# Mutating an antibody Fv against a bacterial YCII-related domain-containing protein

Target sequence: MRQYLISFPSEAMDITDDELPAVADAAYAWVQEAAAAGVLLFTGGIDEDVAVVTVAGDGTVTDGASFPQSQDLNGGYAVIEVETRDEAVEWARKVAVACRCSQELRVFQDSPRVAELLPHLPR

Starting Fv: VH: QVQLVQSGAEVKKPGSSVKVSCKASGGTFDRVTYSWVRQAPGQGLEWMGRISVSHDYTNYAQKFQGRVTITADKSTSTAYMELSSLRSEDTAVYYCARKDPIDMPWASPRYLAVWGQGTAVTVSS VL: DIQMTQSPSSLSASVGDRVTITCRASQSVSKRLSWYQQKPGKAPKLLIYAANKLESGVPSRFSGSGSGTDFTLTITSLQPEDFATYYCQQAYSSVYTFGQGTKVEIK

Predicted structure:
């Protein structure tokens, strides 16, 4: 079993206001299907109305992002757990159909020690 | 079909405060972000700040930090903007505007689709 | 704050003309750029969001383009009702900013 990240930036979902209700229904249907299959660990969108901050180790909080590669982080994210990469690709394909945009698929490092420290999370 | 109705025009003296209301009707209030935008006579639009009602989170433009307070009252479906220590350069029309909520798990609206009619505030001796 | 600079500040045009207004950001705003139309005594009206998407009910003669720092609003055949002031606005930063406006006047 491996954990995969499915994501897309908000700008990639190039749909009209008229299309949005159908896309929303398809997105909720995907969430329901993934949850019923027991593969969905988390899903959510970045709240763009709440400003990003940078938190330093001394507790200092500064407005804004600190890294060029993360300044544009937005959009939708789902974390799934499946046995094979082919399964992960198929779940990503289904959400790409639902959202009418391509999805990026990444895999989390396998960490048995982290899994032992989080025994209350679904496995 | 949501409408934003703002409070009426006000005349204020320098050093006083003004509190402008923005009542929402015909739609959802508490899953909505409200922005306040002002326009001085003959000038452009100036964003002052916003409130995210569901998160009780406010964010202000640096120019107004310390003078502006934006609040919301869910029981009356009304957003408020209070500006203190008024000066003559605060003479402007003050607008409330909001994003429409999207009931979609990953979408975030990025535009001010609905505007109030504006509230003229005059600051004079 | 991200500064938004519009060009030109004003222009004169005739009905039927093609009008182009530009907006330049002081840093990249990706595609998080909106265009508003404002007529005297009225609240602004959203025309374009996400750089190039038409708001519902906005005539197809309006179009937007660009990404990053340089954006354009185009009116392909100016109509009498299009004489107004136009503003760009970035929503990339947590602090929104508007361009200074472009007044489109009848020639």
């Amino acid at each position: 079993m491996r954990q995969y990240l499915i994501s897309f930036p908000s700008e990639a979902m190039d749909i009209t206001d008229d299309e949005l209700p159908a896309v929303a229904d398809a997105a909720y249907a995907w969430v329901q299907e993934a949850a019923a299959a027991g593969v969905l660990l988390f899903t959510g969108g970045i709240d763009e109305d709440v400003a990003v901050v940078t938190v330093a180790g001394d507790g200092t909080v500064t407005d804004g992002a600190s890294f060029p590669q993360s300044q544009d982080l937005n959009g939708g994210y789902a974390v799934i757990e499946v046995e094979t990469r082919d399964e992960a690709v198929e779940w990503a394909r289904k959400v790409a159909v639902a959202c009418r945009c391509s999805q990026e698929l990444r895999v989390f490092q396998d960490s048995p020690r982290v899994a032992e420290l989080l025994p209350h999370l679904p496995r | 079909q949501v409408q934003l109705v703002q409070s009426g025009a006000e005349v204020k003296k320098p050093g006083s405060s003004v509190k402008v209301s923005c009542k929402a009707s015909g739609g959802t209030f508490d899953r909505v972000t409200y922005s306040w935008v002002r326009q001085a006579p003959g000038q452009g639009l100036e964003w002052m700040g916003r409130i995210s009602v569901s998160h009780d989170y406010t964010n202000y433009a640096q120019k107004f930090q310390g003078r502006v307070t934006i609040t919301a009252d869910k029981s009356t479906s009304t957003a408020y903007m209070e500006l203190s220590s008024l000066r003559s350069e605060d003479t402007a029309v003050y607008y409330c505007a909001r994003k429409d909520p999207i009931d979609m798990p990953w979408a975030s609206p990025r535009y001010l689709a609905v505007w109030g009619q504006g509230t003229a505030v005059t600051v004079s001796s | 704050d991200i500064q938004m600079t519009q060009s030109p500040s004003s222009l004169s045009a005739s009905v039927g003309d093609r009008v182009t207004i530009t907006c330049r950001a002081s840093q990249s705003v990706s595609k998080r750029l909106s265009w508003y139309q404002q007529k005297p005594g009225k609240a602004p009206k959203l025309l374009i969001y996400a750089a190039n998407k038409l708001e519902s009910g906005v005539p197809s003669r309006f179009s937007g383009s660009g990404s990053g720092t340089d954006f354009t609003l185009t009116i392909t055949s100016l109509q009498p009702e299009d004489f107004a002031t136009y503003y760009c606005q970035q929503a990339y930063s947590s602090v929104y900013t508007f361009g200074q406006g472009t007044k489109v006047e009848i020639k």

The site combined a largely hydrophobic hollow (Phe8, Leu20, Ala24, Ala27, Trp30, Val95) with an acidic rim (Glu11, Asp14, Asp17, Glu48, Asp49, Asp72). All structures and binding effects here were computed, not measured. Antibody residues are marked HC (heavy chain) or LC (light chain), and unmarked residues are the target's. Numbering is sequential along each chain.

## Design 1

Isoleucine in place of HC Tyr57, valine in place of HC Trp106, and tyrosine in place of both HC Lys99 and LC Arg32 gave a far poorer predicted binder. HC Trp106, in CDR-H3, had filled the hollow, HC Tyr57 had hydrogen-bonded to the Ala51 backbone, and both basic residues had formed salt bridges. The variant could not be placed reliably.

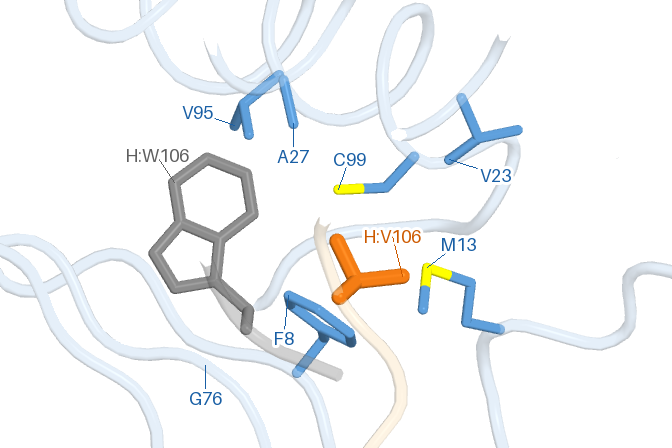
Valine (orange) in place of HC Trp106 (gray), overlaid on the earlier pose, with target residues including Phe8 and Val95 in blue. Only one of the repeated predictions is pictured each time, with dashes for its possible hydrogen bonds; the discussion ignores those that don't recur across predictions.

## Design 2

Asparagine in place of HC His55 and proline in place of LC Ser94 were together predicted to be neutral. Proline kept the CDR-L3 contact with Ala51. Hydrogen bonds from HC His55 to Asp47 and from HC Arg50 to the Asp49 backbone disappeared, suggesting that neither was essential.

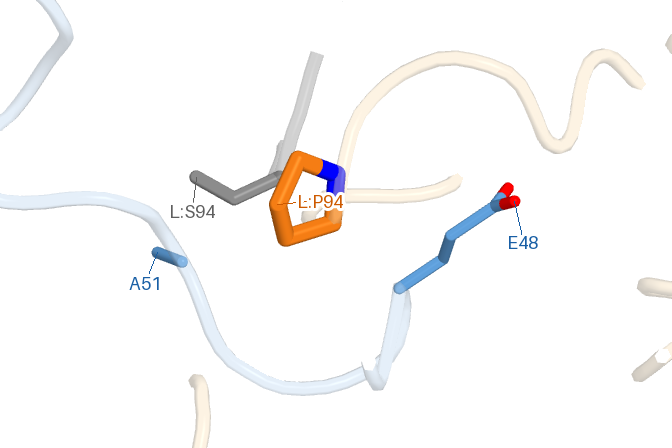
Proline in place of LC Ser94, near Glu48 and Ala51.

## Design 3

Tyrosine in place of both HC Thr33 and LC Lys53, phenylalanine in place of HC Asp103, and lysine in place of HC Ser108 were strongly disfavored by the calculation. The original residues had engaged Asp49, Asp14, Tyr28 and Glu48, respectively. Trading polar partners for bulky rings may have hurt, but no dependable structure emerged to check this.

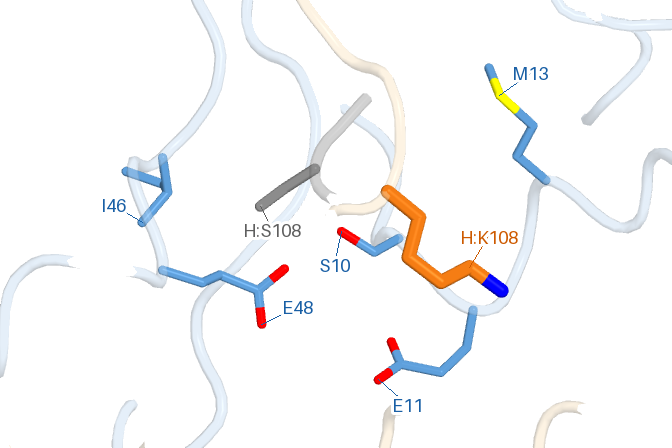
Lysine in place of HC Ser108, near Glu11 and Glu48.

## Design 4

Aspartate in place of LC Ser30 left predicted binding about the same. The CDR-L1 serine had only grazed Glu11, and aspartate set a like charge beside it at no evident cost.

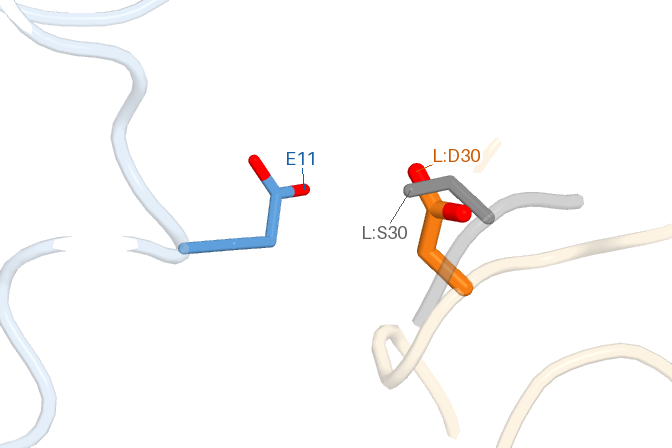
Aspartate in place of LC Ser30, beside Glu11.

## Design 5

With methionine in place of HC Asp103 and valine in place of HC Trp106, the predicted effect was strongly negative. The aspartate had hydrogen-bonded to Tyr28, while the indole had reached Phe8, Trp30, Val95 and Cys99. Valine was probably too short to do likewise, though its position remained uncertain.

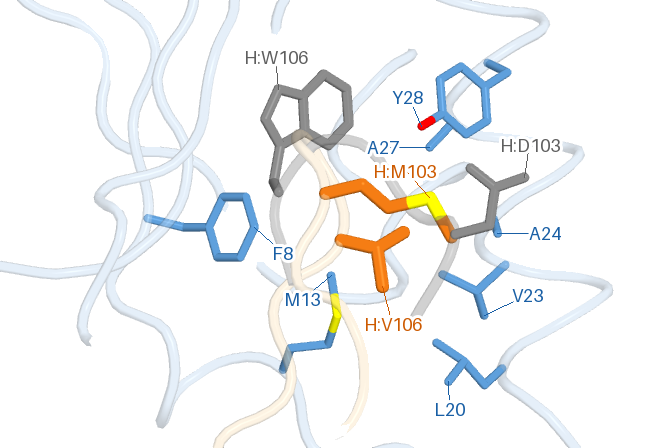
Valine in place of HC Trp106 and methionine in place of HC Asp103, near Phe8, Ala27 and Tyr28.

## Design 6

Glutamine in place of both HC Trp106 and LC Arg32 made the Fv much less likely to bind, by the model. Glutamine offers neither a broad ring for the hollow nor the charge that had paired LC Arg32 with Glu11 and Glu48. The new contacts were unresolved.

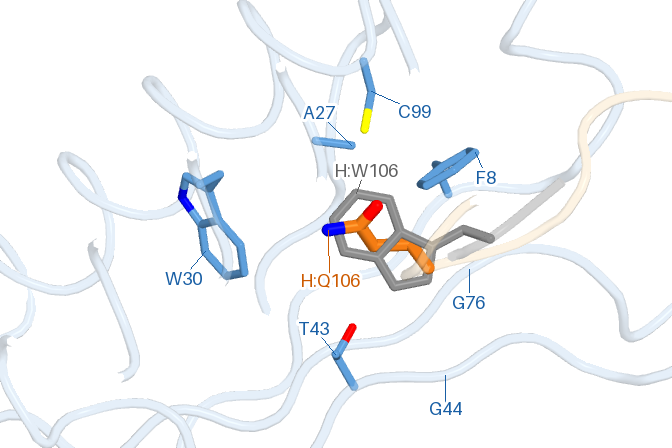
Glutamine in place of HC Trp106, near Phe8, Trp30 and Thr43.

## Design 7

Lysine in place of LC Arg32 and leucine in place of LC Tyr92 had no clear predicted effect. Lysine retained the Glu48 salt bridge but lost Glu11, and leucine touched Asp72 without tyrosine's hydrogen bond. Keeping the positive charge may have sufficed.

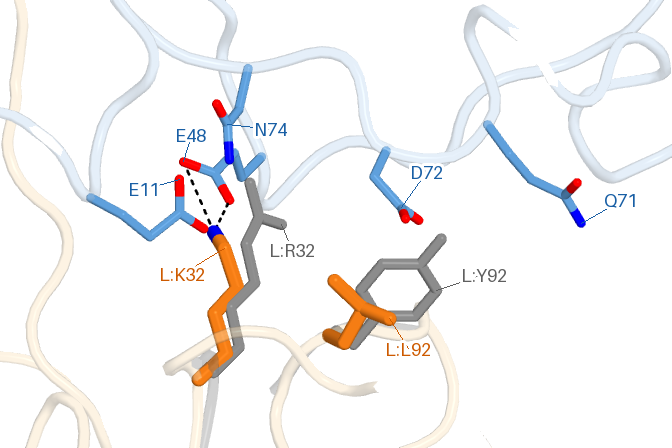
Lysine in place of LC Arg32 and leucine in place of LC Tyr92, near Glu11, Glu48 and Asp72.

## Design 8

Methionine in place of HC Asp103, glutamine in place of HC Trp106, asparagine in place of LC Tyr49 and phenylalanine in place of LC Lys53 were predicted to be highly deleterious. The indole went, along with polar partners for Tyr28, Asp17 and Asp14. No trustworthy complex resulted, and the losses could not be separated.

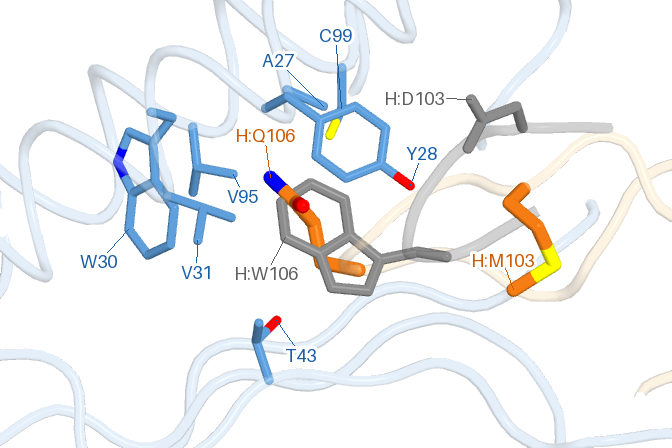
Glutamine in place of HC Trp106 and methionine in place of HC Asp103, near Tyr28, Trp30 and Val95.

## Design 9

Serine in place of HC Met104 gave a better predicted binder, which replaced the starting Fv as the incumbent. Methionine had rested against Met13, Leu20 and Ala24, whereas serine only brushed Ala24 and Tyr28. However, neighboring HC Pro105 gained a main-chain hydrogen bond with Gly45. The smaller residue plausibly let CDR-H3 settle more snugly.

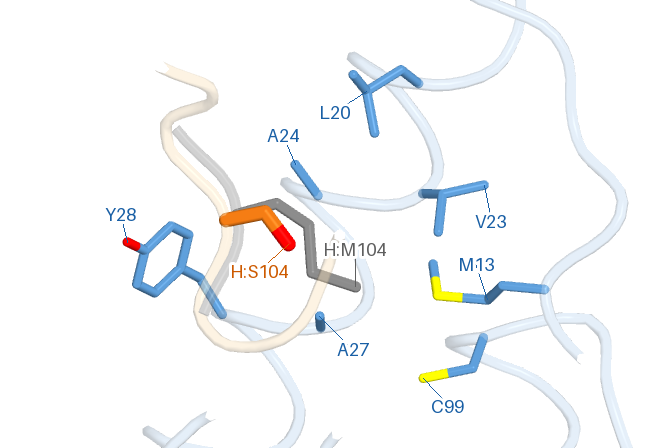
Serine in place of HC Met104, near Met13, Leu20, Ala24 and Tyr28.

## Design 10

Tyrosine in place of HC His55, leucine in place of HC Trp106, lysine in place of LC Arg32 and phenylalanine in place of LC Tyr92 were heavily disfavored by the calculation. The changes removed the indole and the hydroxyl that had bonded to Asp72. What replaced those contacts could not be modelled with confidence.

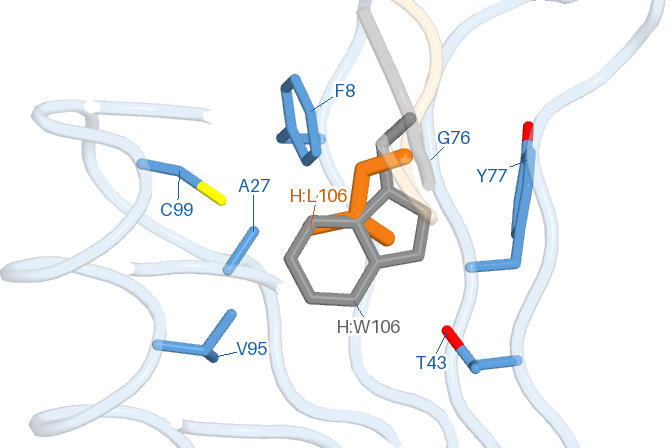
Leucine in place of HC Trp106, near Phe8, Thr43 and Tyr77.

## Design 11

Leucine in place of HC Trp106, alone, had a large negative predicted effect. This single mutation left the Fv without a well-defined binding mode. Hydrophobicity was apparently insufficient: leucine lacks the flat ring that had lain against Gly44 and Gly76, and its side chain cannot hydrogen-bond to Thr43.

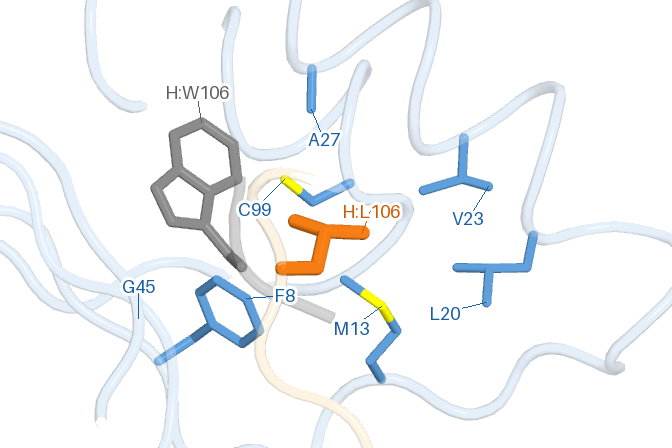
Leucine in place of HC Trp106, near Phe8, Ala27 and Cys99.

## Design 12

With tryptophan in place of HC Ser104, isoleucine in place of HC Trp106, asparagine in place of LC Arg32 and lysine in place of LC Tyr49, binding was far less likely, by the model. The Fv shifted, bringing the new tryptophan against Ala27, Val31, Gly44 and Gly76, only part of the old indole's footprint. Isoleucine met Leu20 and Val23. Lysine paired with Asp17, but the LC Arg32 salt bridges were gone.

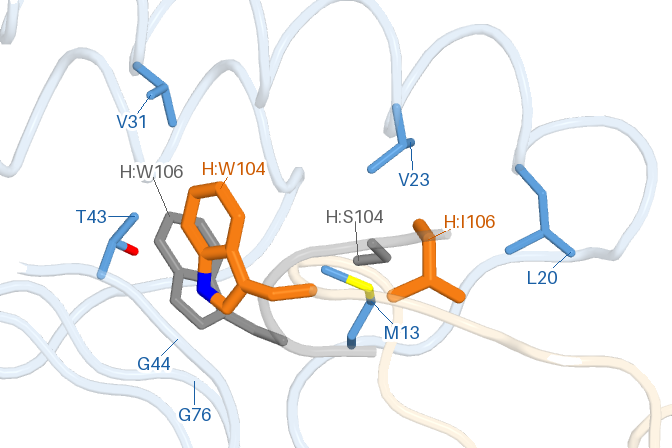
Isoleucine in place of HC Trp106 and tryptophan in place of HC Ser104, near Leu20, Val31 and Gly44, with the old binder overlaid on the new pose.

## Design 13

Phenylalanine in place of HC Ala107 and tyrosine in place of LC Ala91 were predicted to be beneficial, and both joined the incumbent. The HC alanine had scarcely reached Met13 and Leu20, while phenylalanine covered both, plus Val23 and Ala24. LC Tyr91 made no persistent contact, so this nonpolar burial seemed the likelier cause, although neither mutation was tested alone. The gain came despite HC Lys99 losing its Asp49 salt bridge.

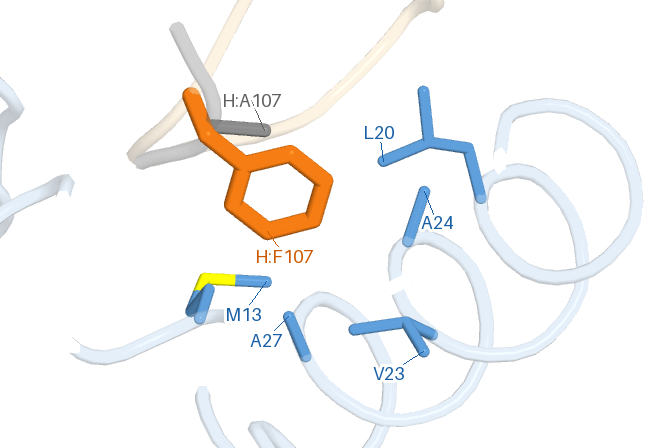
Phenylalanine in place of HC Ala107, near Met13, Leu20, Val23 and Ala24.

## Design 14

Valine in place of HC Ala113 and leucine in place of LC Ser94 were neutral in the calculation and were not kept. Valine stayed off the target, and leucine extended the Ala51 contact to Asp49 and Val50. Hydrogen bonds came and went elsewhere, perhaps offsetting that gain.

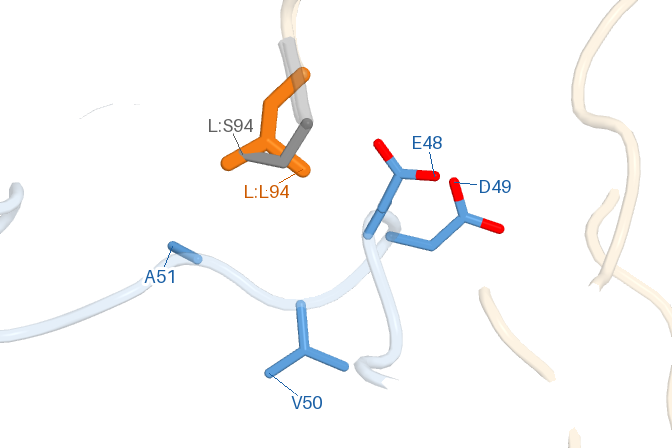
Leucine in place of LC Ser94, near Asp49, Val50 and Ala51.

## Design 15

Arginine in place of HC Ser104 produced a much poorer predicted binder. Serine had nestled against Ala24, but arginine lay on Leu20, while HC Ile102 lost Leu20 and HC Asp103 no longer rested on Tyr28. A long, charged side chain probably disturbed the loop's fit on this nonpolar helix face.

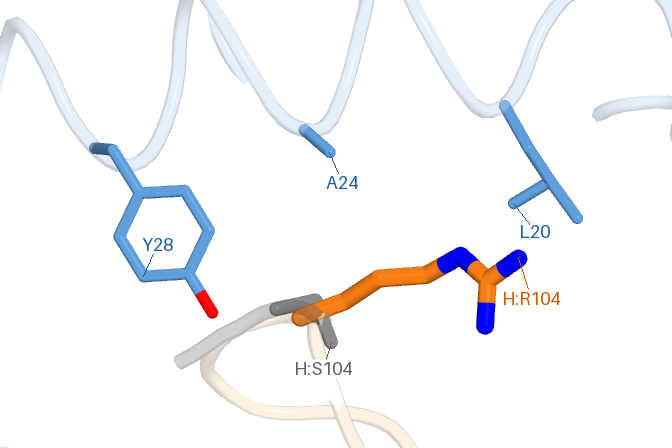
Arginine in place of HC Ser104, near Leu20, Ala24 and Tyr28.

## Design 16

Lysine in place of both HC Asp100 and LC Glu55, arginine in place of LC Ser30, and leucine in place of LC Ser94 were favored by the calculation, and all entered the incumbent. HC Asp100 had made no lasting contact, whereas HC Lys100 formed a salt bridge with Asp17. LC Lys55 removed a like charge near that same aspartate. LC Arg30 bridged Glu11 and Asp72, where serine had merely touched Glu11. Leucine repeated its contacts from the neutral design 14, so charge matching was the likelier explanation, though no mutation was isolated.

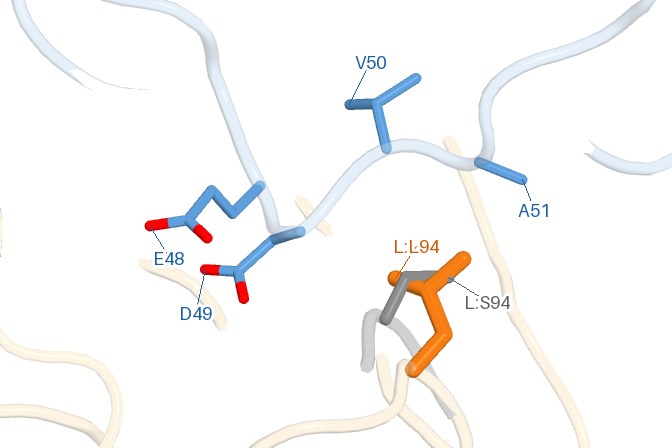
Leucine in place of LC Ser94, alongside Glu48 through Ala51.

## Design 17

Phenylalanine in place of HC Tyr57, alanine in place of HC Ile102, leucine in place of HC Ser104 and tyrosine in place of HC Phe107 had a negative predicted effect. Phenylalanine dropped the hydrogen bond to the Ala51 backbone, and alanine gave up Leu20, Pro21 and Ala24. Leucine took over Leu20, Val23 and Ala24, possibly displacing HC Tyr107, which met only Ser10 and Met13.

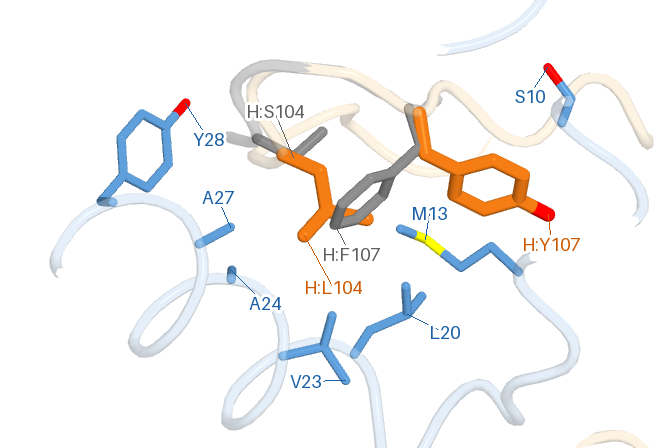
Tyrosine in place of HC Phe107 and leucine in place of HC Ser104, near Ser10, Met13, Leu20 and Ala24.

## What the target wants

Design 16 was the best overall, a far better predicted binder than the start, with a confidently modelled interface.

Final Fv: VH: QVQLVQSGAEVKKPGSSVKVSCKASGGTFDRVTYSWVRQAPGQGLEWMGRISVSHDYTNYAQKFQGRVTITADKSTSTAYMELSSLRSEDTAVYYCARKKPIDSPWFSPRYLAVWGQGTAVTVSS VL: DIQMTQSPSSLSASVGDRVTITCRASQSVRKRLSWYQQKPGKAPKLLIYAANKLKSGVPSRFSGSGSGTDFTLTITSLQPEDFATYYCQQYYSLVYTFGQGTKVEIK

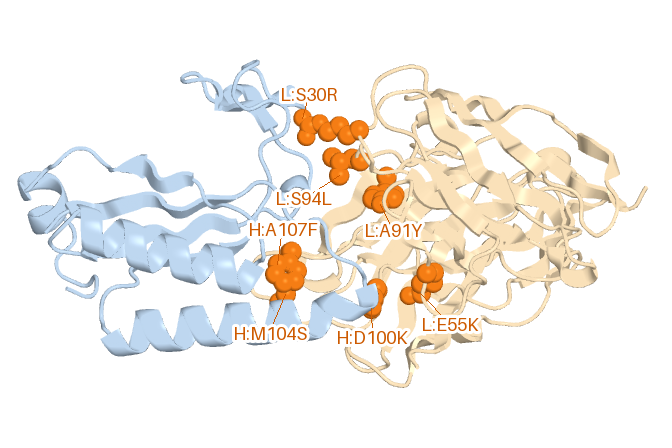
The final complex, with the target pale blue, the binder pale orange and side chains that differ from the start as orange spheres.

The predictions favored a CDR-H3 anchored in the hollow by HC Trp106, with hydrophobic HC Phe107 and HC Ile102 covering the helix around Leu20, and a small residue at HC 104. On the acidic rim they favored positive charge: HC Lys100 at Asp17, LC Arg30 at Glu11 and Asp72, and a basic residue at LC 32 facing Glu48. HC 55, LC 92 and LC 94 tolerated some variation.

The calculations argued against replacing HC Trp106, since every design lacking it fared far worse, and against arginine at HC 104. Bulk at HC 104 and stripping several polar partners at once also looked unfavorable, though much of that evidence came from combined mutations.